The target is endonuclease YncB, of the thermonuclease family, from Cytophagales.

Target sequence: MKKLNLSLLIFFAAIPVLANDDITGKVTTVIDGNTVEILGDDNEKHKVILTGIDCPELTQAFGENAKRHLEKMMLNKKVVVKFKGKDMWGNRLAIVLIKGETDPRIDLLKEGLAWTSERNPDPELENLRIRAQEKRKGLWKEPTPTPPWTYRREQTMMEAKSS

Starting minibinder: ELTFEELRERFLENAKEFVEAAAKNPDALEYLIEVVDDMERFFKELEEANPDDPEVREFARAMRRDLRYLRRILERIRRR

Co-folded model of the target and the binder:
Amino acid sequence: MKKLNLSLLIFFAAIPVLANDDITGKVTTVIDGNTVEILGDDNEKHKVILTGIDCPELTQAFGENAKRHLEKMMLNKKVVVKFKGKDMWGNRLAIVLIKGETDPRIDLLKEGLAWTSERNPDPELENLRIRAQEKRKGLWKEPTPTPPWTYRREQTMMEAKSS
Amino acid sequence: ELTFEELRERFLENAKEFVEAAAKNPDALEYLIEVVDDMERFFKELEEANPDDPEVREFARAMRRDLRYLRRILERIRRR
Repeated sequence: MKKLNLSLLIFFAAIPVLANDDITGKVTTVIDGNTVEILGDDNEKHKVILTGIDCPELTQAFGENAKRHLEKMMLNKKVVVKFKGKDMWGNRLAIVLIKGETDPRIDLLKEGLAWTSERNPDPELENLRIRAQEKRKGLWKEPTPTPPWTYRREQTMMEAKSS
Repeated sequence: ELTFEELRERFLENAKEFVEAAAKNPDALEYLIEVVDDMERFFKELEEANPDDPEVREFARAMRRDLRYLRRILERIRRR
């Protein structure tokens, strides 16, 4: 039976569903620039996607940079997780606040390590992305950078063929 | 990693919850219709890119059928 990596099928779309209660916990793993695993104070593991941004995949240019940047900000830090919705595959999307205060999405955008959502981007986040592009930060140094949603589509097509 | 069958099952399980959310929130409804359109296009392309692989084609066709059905439900909600 053929298998696909679910991370390549993520359509970064927070569909507002029944809200989960906020949780507090500690970031134990940074999976990529968009995705962290948190050990909640309830002693449960929570894998969450940072909503509103789309970072390059690990195999994409700047993907490792985004992951490392997020690790520097969040790894082993206490966080508040505000769940915002799910994508079509059931992955949970959230705002994650370092020490309940600092939003790592802001610095990722400022450093040119993230895109905003393909659809209906948050205007505050989009302003940050535009300024990073104007300053040619990170991935914006490339003349025609590939958006992560395009990259994932292409990689999923290749992975399906090679299975 | 998930098999094609497991992926489809996850999609169907979550689709019910999304229909309920879309019925209560017009912005969520419009957004979900756009996501469904993108997914239909993706699976159409996946099918076309794999003419000689029946397993991939069958998966893509099944997902497209489910997405068209979901789209019809969402369109009915939009017109109410």

Every structure and binding outcome here comes from computation, not measurement.

## Round 1

Is predicted binding diminished when the binder takes on Asn14Trp, Tyr31Phe and Asp38Arg? Yes, greatly, so the starting binder remains the working design. Originally, Tyr31 lies against the target's Ala13, Ile15 and Arg119, and Asp38 forms a salt bridge with that arginine. The variant cannot be placed reliably, but reversing the charge plausibly turns attraction into repulsion.

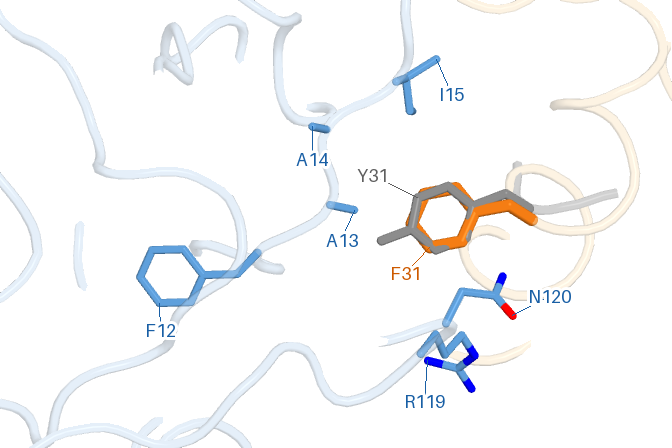
Tyr31Phe overlaid on the earlier pose, with the old side chain gray, the new one orange, and target residues including Ala13, Ile15 and Arg119 blue. Throughout, dashed lines are the polar contacts of just the one model drawn; a bond that most other predictions lack is treated as absent in the text.

## Round 2

Are Glu5Met, Phe11Lys and Phe42Leu favourable or unfavourable for predicted binding? Strongly unfavourable, with no dependable model of the complex. Glu5 has no steady partner, but the binder's Phe11 rests on target Met88 and Trp89, and its Phe42 on target Leu9, Arg153, Thr156 and Met157. Exchanging these rings for a charge and a smaller side chain probably spoils nonpolar packing.

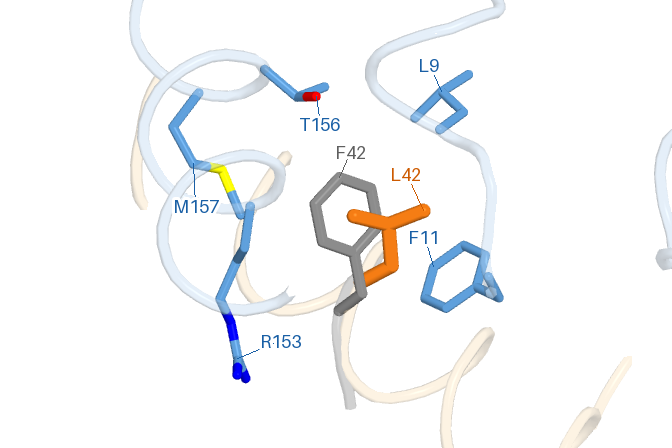
Phe42Leu overlaid on the earlier pose, near target Leu9, Arg153 and Met157.

## Round 3

How does predicted affinity change with Arg10Glu, Tyr31Phe and Val56Asp? It falls steeply. Arg10 ordinarily hydrogen-bonds to the backbone of target Trp89, while Val56 touches target Lys2 and Ala160. The new contacts are uncertain, but glutamate cannot donate that bond, and aspartate is likely a poor substitute for nonpolar valine.

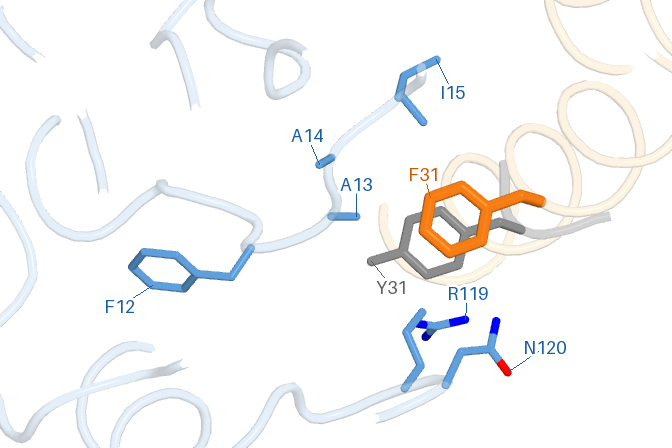
Tyr31Phe near target Ala13, Ile15 and Arg119.

## Round 4

Do Glu55Gln and Phe59Leu leave the target bound more firmly than the working design does? No, less firmly, the prediction says. In the binder's third helix, Glu55 touches target Met1 and hydrogen-bonds to the backbone of target Lys2; glutamine only grazes them. Leu59 loses the ring's faint contact with target Leu4, as binder Glu1 and Leu7 also lose hold of that residue, suggesting a looser fit around the target's N-terminus.

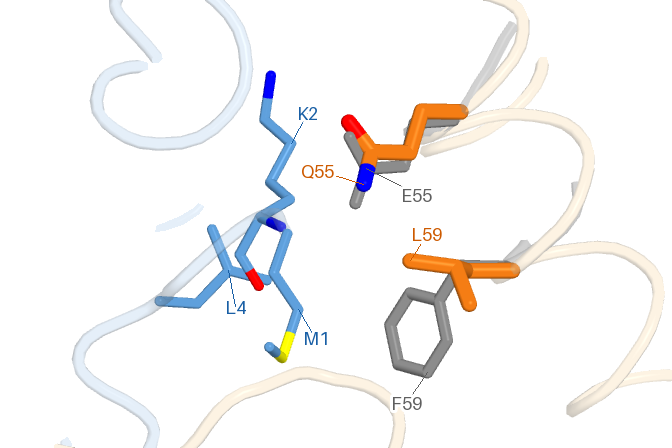
Glu55Gln and Phe59Leu beside target Met1, Lys2 and Leu4.

## Round 5

What affinity change is expected from Asn14Met, Phe18Leu and Asp38Gly? A large decrease. Phe18 normally spans the target's Ile15, Val17 and Lys86 through Met88, and Asn14 brushes the region around target Trp89. No trustworthy pose emerges, though glycine at 38 cannot keep the salt bridge to target Arg119 and may destabilize the binder's second helix.

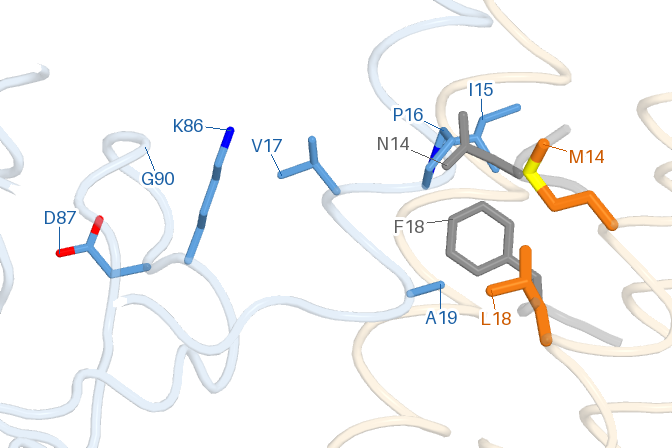
Phe18Leu and Asn14Met near target Ile15, Val17, Lys86 and Gly90.

## Round 6

Do Glu17Leu and Val35Met diminish modelled binding? Yes, severely, leaving the binder's placement unresolved. Leucine cannot reproduce Glu17's salt bridge with target Lys86, and methionine may crowd the spot where Val35 just reaches target Ala13 and Met88. Either could be responsible.

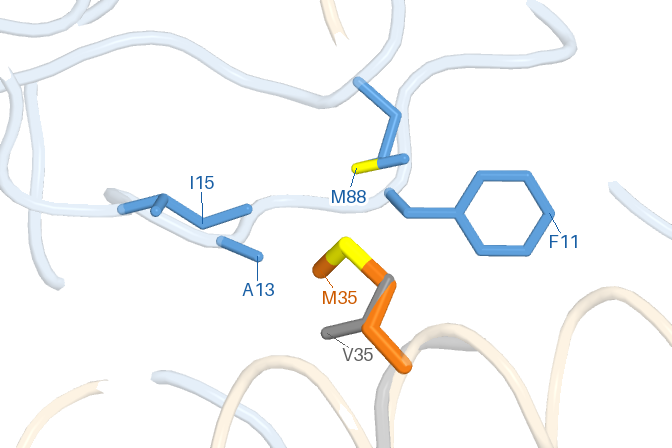
Val35Met overlaid on the earlier pose, among target Phe11, Ala13, Ile15 and Met88.

## Round 7

Is the combination of Leu7Met, Asp53His and Phe59Leu favourable for binding? It is predicted to be unfavourable. Met7 keeps target Trp89 but trades target Leu4 and Leu9 for Leu6. His53 gives up a salt bridge with target Lys2 for a hydrogen bond to the backbone of target Lys161, and Leu59 again has no steady partner. Binder Phe4 also loses its backbone bond to that Lys2, pointing once more to a loosened N-terminus.

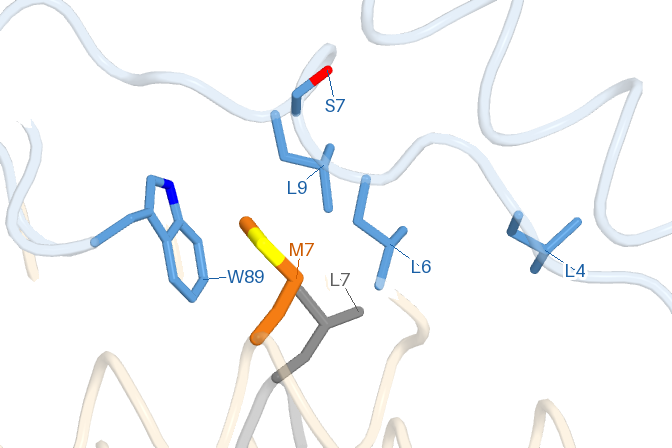
Leu7Met among target Leu4, Leu6, Leu9 and Trp89.

## Round 8

What happens to predicted affinity with Tyr31Glu, Val35Thr and Ala49Arg? It rises, and this becomes the working design. All three sit in the second helix. Glu31 still touches target Ile15 and forms a salt bridge with target Arg119, which tyrosine merely leaned on. Thr35 adds a hydrogen bond to the same arginine, something valine's side chain cannot do. Where alanine hardly reached the target, Arg49 pairs with its Glu154 and lies along its Met157. Better polar matching probably explains the gain, though no mutation is tested alone.

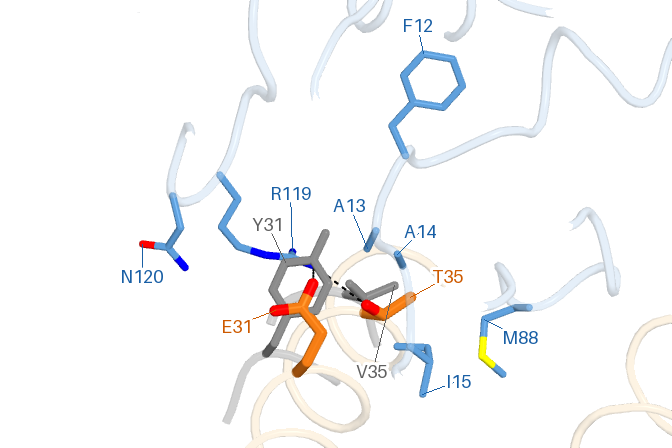
Tyr31Glu and Val35Thr near target Ile15, Met88 and Arg119.

## Round 9

Is the target held more firmly after Glu31Arg, Asp38Val and Glu45Tyr? No, far less firmly by prediction, and without a credible pose. Glu31 and Asp38 both pair with target Arg119, and Glu45 with target Arg153. Removing these acids while setting a positive charge beside Arg119 likely undoes the electrostatic match.

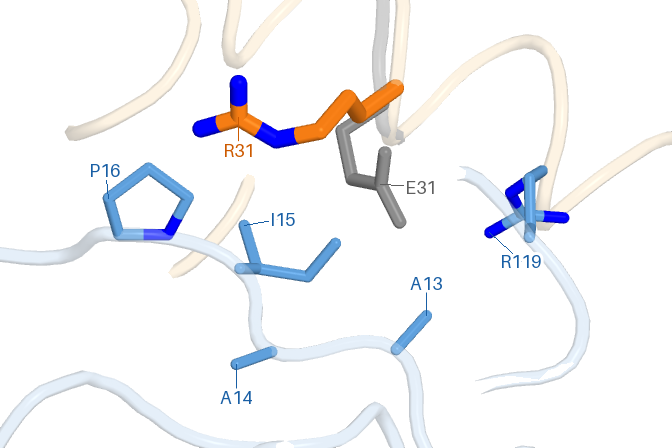
Glu31Arg overlaid on the earlier pose, near target Ile15 and Arg119.

## Round 10

What is the expected affinity change for Leu32Thr, Asp53Tyr and Glu55Gln? None to speak of, so the working design stays. Thr32 loses leucine's contact with target Met88 and only skims target Ile15. Tyr53 rests on target Lys161 instead of pairing with target Lys2, and Gln55 touches Lys2 without the former hydrogen bond. The contacts do not explain why these losses cost so little.

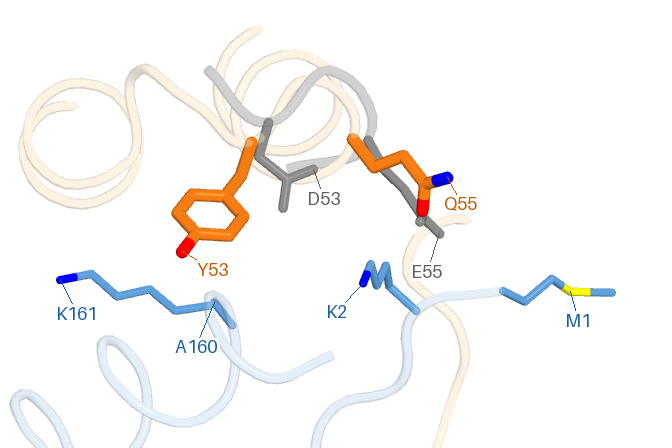
Glu55Gln and Asp53Tyr beside target Met1, Lys2, Ala160 and Lys161.

## Round 11

Is computed binding diminished by Thr3Gln, Leu7Val and Phe18Glu? Yes, sharply, and the complex cannot be modelled with confidence. Thr3 had touched target Met1 and Lys3. Valine may be too short to cover target Leu4, Leu9 and Trp89 as Leu7 does, and Glu18 would put a charge near the target's nonpolar Ile15 and Met88 and acidic Asp87.

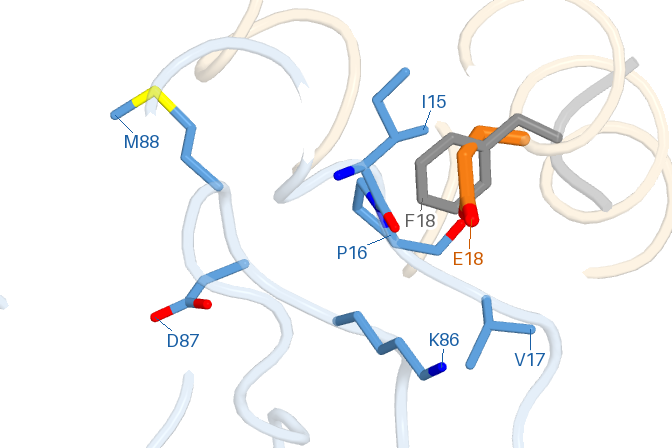
Phe18Glu near target Ile15, Asp87 and Met88.

## Round 12

Are Leu46Met and Asn50Leu favourable or unfavourable? Favourable for predicted binding, and both join the working design. Met46 retains leucine's contact with target Met157. In the following loop, Asn50 scarcely met target Lys161, whereas leucine settles against it and target Ala160. The added nonpolar contact is a reasonable explanation, although Met46 may contribute too.

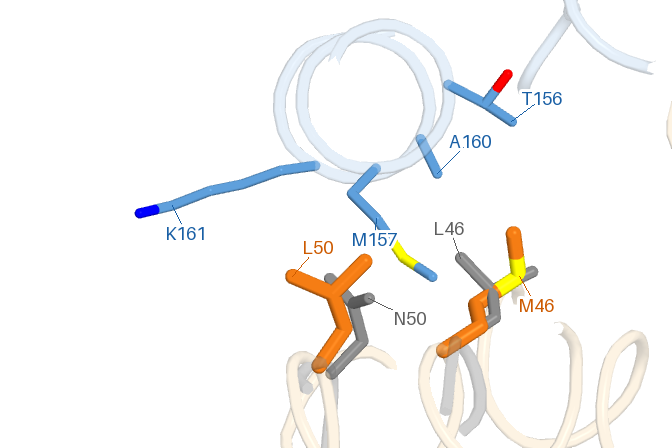
Leu46Met and Asn50Leu beside target Met157, Ala160 and Lys161.

## Round 13

How does predicted affinity respond to Leu7Ile, Glu34Ala and Phe43Tyr? It holds steady, and the working design is unchanged. Ile7 keeps target Leu4 and Leu9 but loses target Trp89, which Tyr43 also touches more lightly than phenylalanine did. Ala34 still meets target Arg119 without glutamate's salt bridge. A new contact between binder Leu2 and target Leu6 may offset these losses.

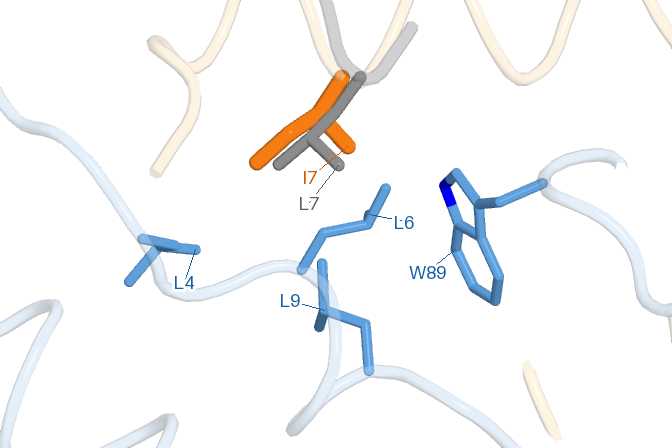
Leu7Ile among target Leu4, Leu6, Leu9 and Trp89.

## Round 14

Do Leu7Ile, Phe18Leu and Glu34Ala leave the target more firmly bound? Yes, more firmly in the prediction, and all three are carried forward. Ile7 now adds target Leu6 to leucine's former partners, while Ala34 again gives up its salt bridge. Leu18 covers less than the ring did, keeping target Ile15 and Met88, but nearby binder Asn14 and Glu17 gain packing against target Trp89 and Lys86, respectively.

The smaller residue may let the first helix seat better. However, this variant also differs from round 13 in retaining Phe43, so Phe18Leu is not isolated. Its presence here does suggest that round 5 suffered from the accompanying mutations.

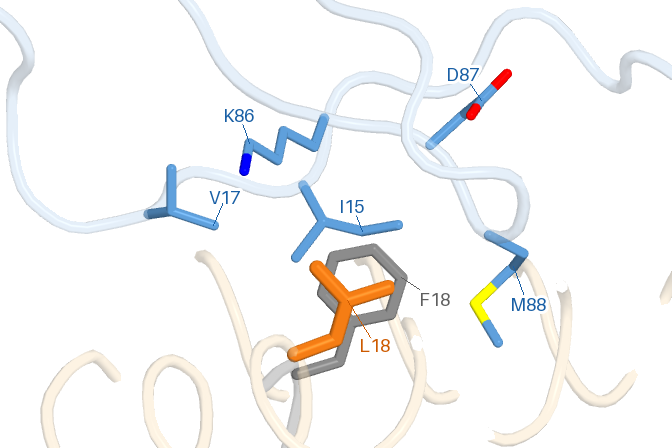
Phe18Leu near target Ile15, Lys86 and Met88.

## Round 15

What affinity change should we expect from Leu2Lys, Glu31Phe and Arg49Glu? A large predicted decrease. Lys2 in the binder preserves the backbone hydrogen bond to target Leu4. Phe31, however, leaves target Ile15 and Arg119 for Asn120, and binder Thr35 loses its bond to that arginine. Glu49 lets go of target Glu154 and Met157, perhaps repelled by the acid. Losing the polar pairs gained in round 8 is the likely cause.

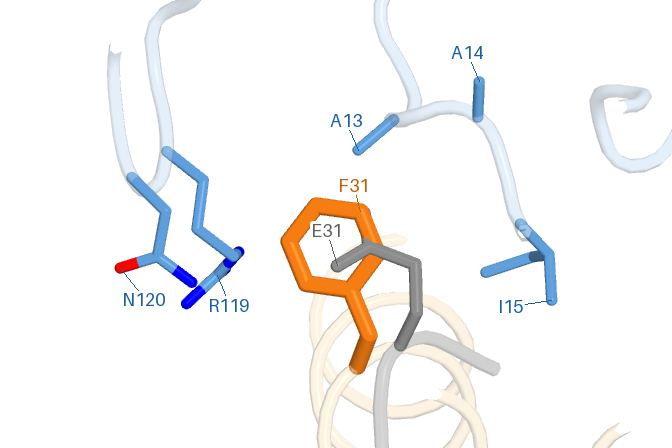
Glu31Phe near target Ile15, Arg119 and Asn120.

## Round 16

Is predicted binding diminished in the Leu2Val, Phe42Gln variant? Yes, and it is set aside. Val2 keeps leucine's contacts with target Leu4 and Leu6. Phe42 had reached the target's Leu9, Phe11, Arg153, Thr156 and Met157, but glutamine retains only Phe11, suggesting that this site suits a broad nonpolar ring.

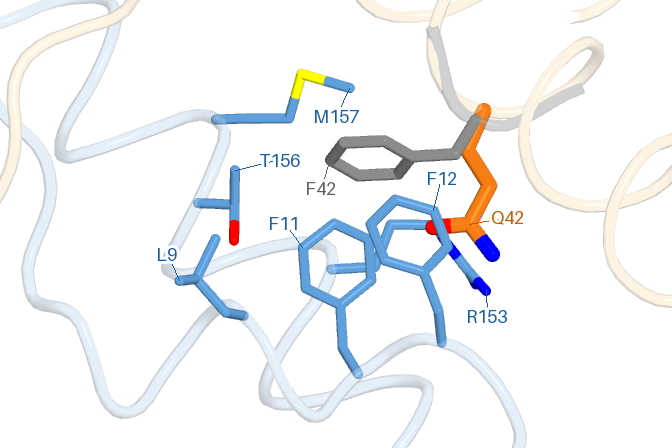
Phe42Gln among target Leu9, Phe11, Arg153 and Met157.

## What the target wants

The best design is that of round 14, predicted to bind far better than the start, with a confidently modelled interface. It carries Leu7Ile, Phe18Leu, Tyr31Glu, Glu34Ala, Val35Thr, Leu46Met, Ala49Arg and Asn50Leu.

Final sequence: ELTFEEIRERFLENAKELVEAAAKNPDALEELIATVDDMERFFKEMEERLPDDPEVREFARAMRRDLRYLRRILERIRRR

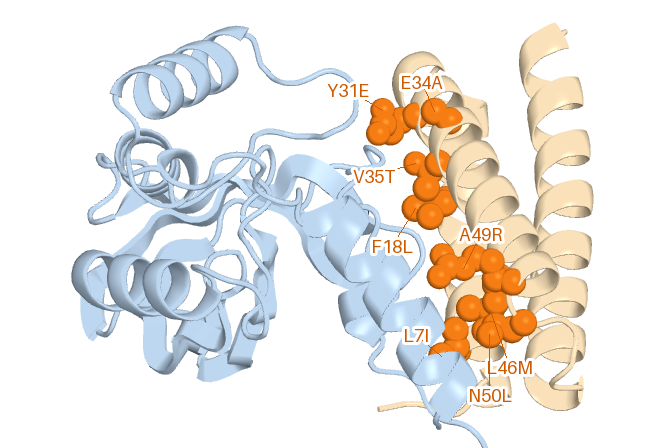
The final complex, with the target pale blue, the binder pale orange and side chains that differ from the start as orange spheres.

The predictions favor a nonpolar core, though grouped mutations make each position's role an inference. Binder Ile7, Phe11, Leu18 and Met39 cover the target's Met88, Trp89 and hydrophobic N-terminal stretch. Aromatic Phe42 links that stretch to the helix bearing target Met157, along which binder Met46 and Leu50 extend the packing.

Around this core, they favor complementary polar groups: acids at binder positions 31 and 38 and a hydroxyl at 35 for target Arg119, an acid at 17 for target Lys86, and arginine at 49 for target Glu154. The acid at binder position 34 appears dispensable. They argue against positive charges facing target Arg119, an acid facing target Glu154, charges at binder positions 11, 18 or 56, and a smaller or polar replacement for Phe42.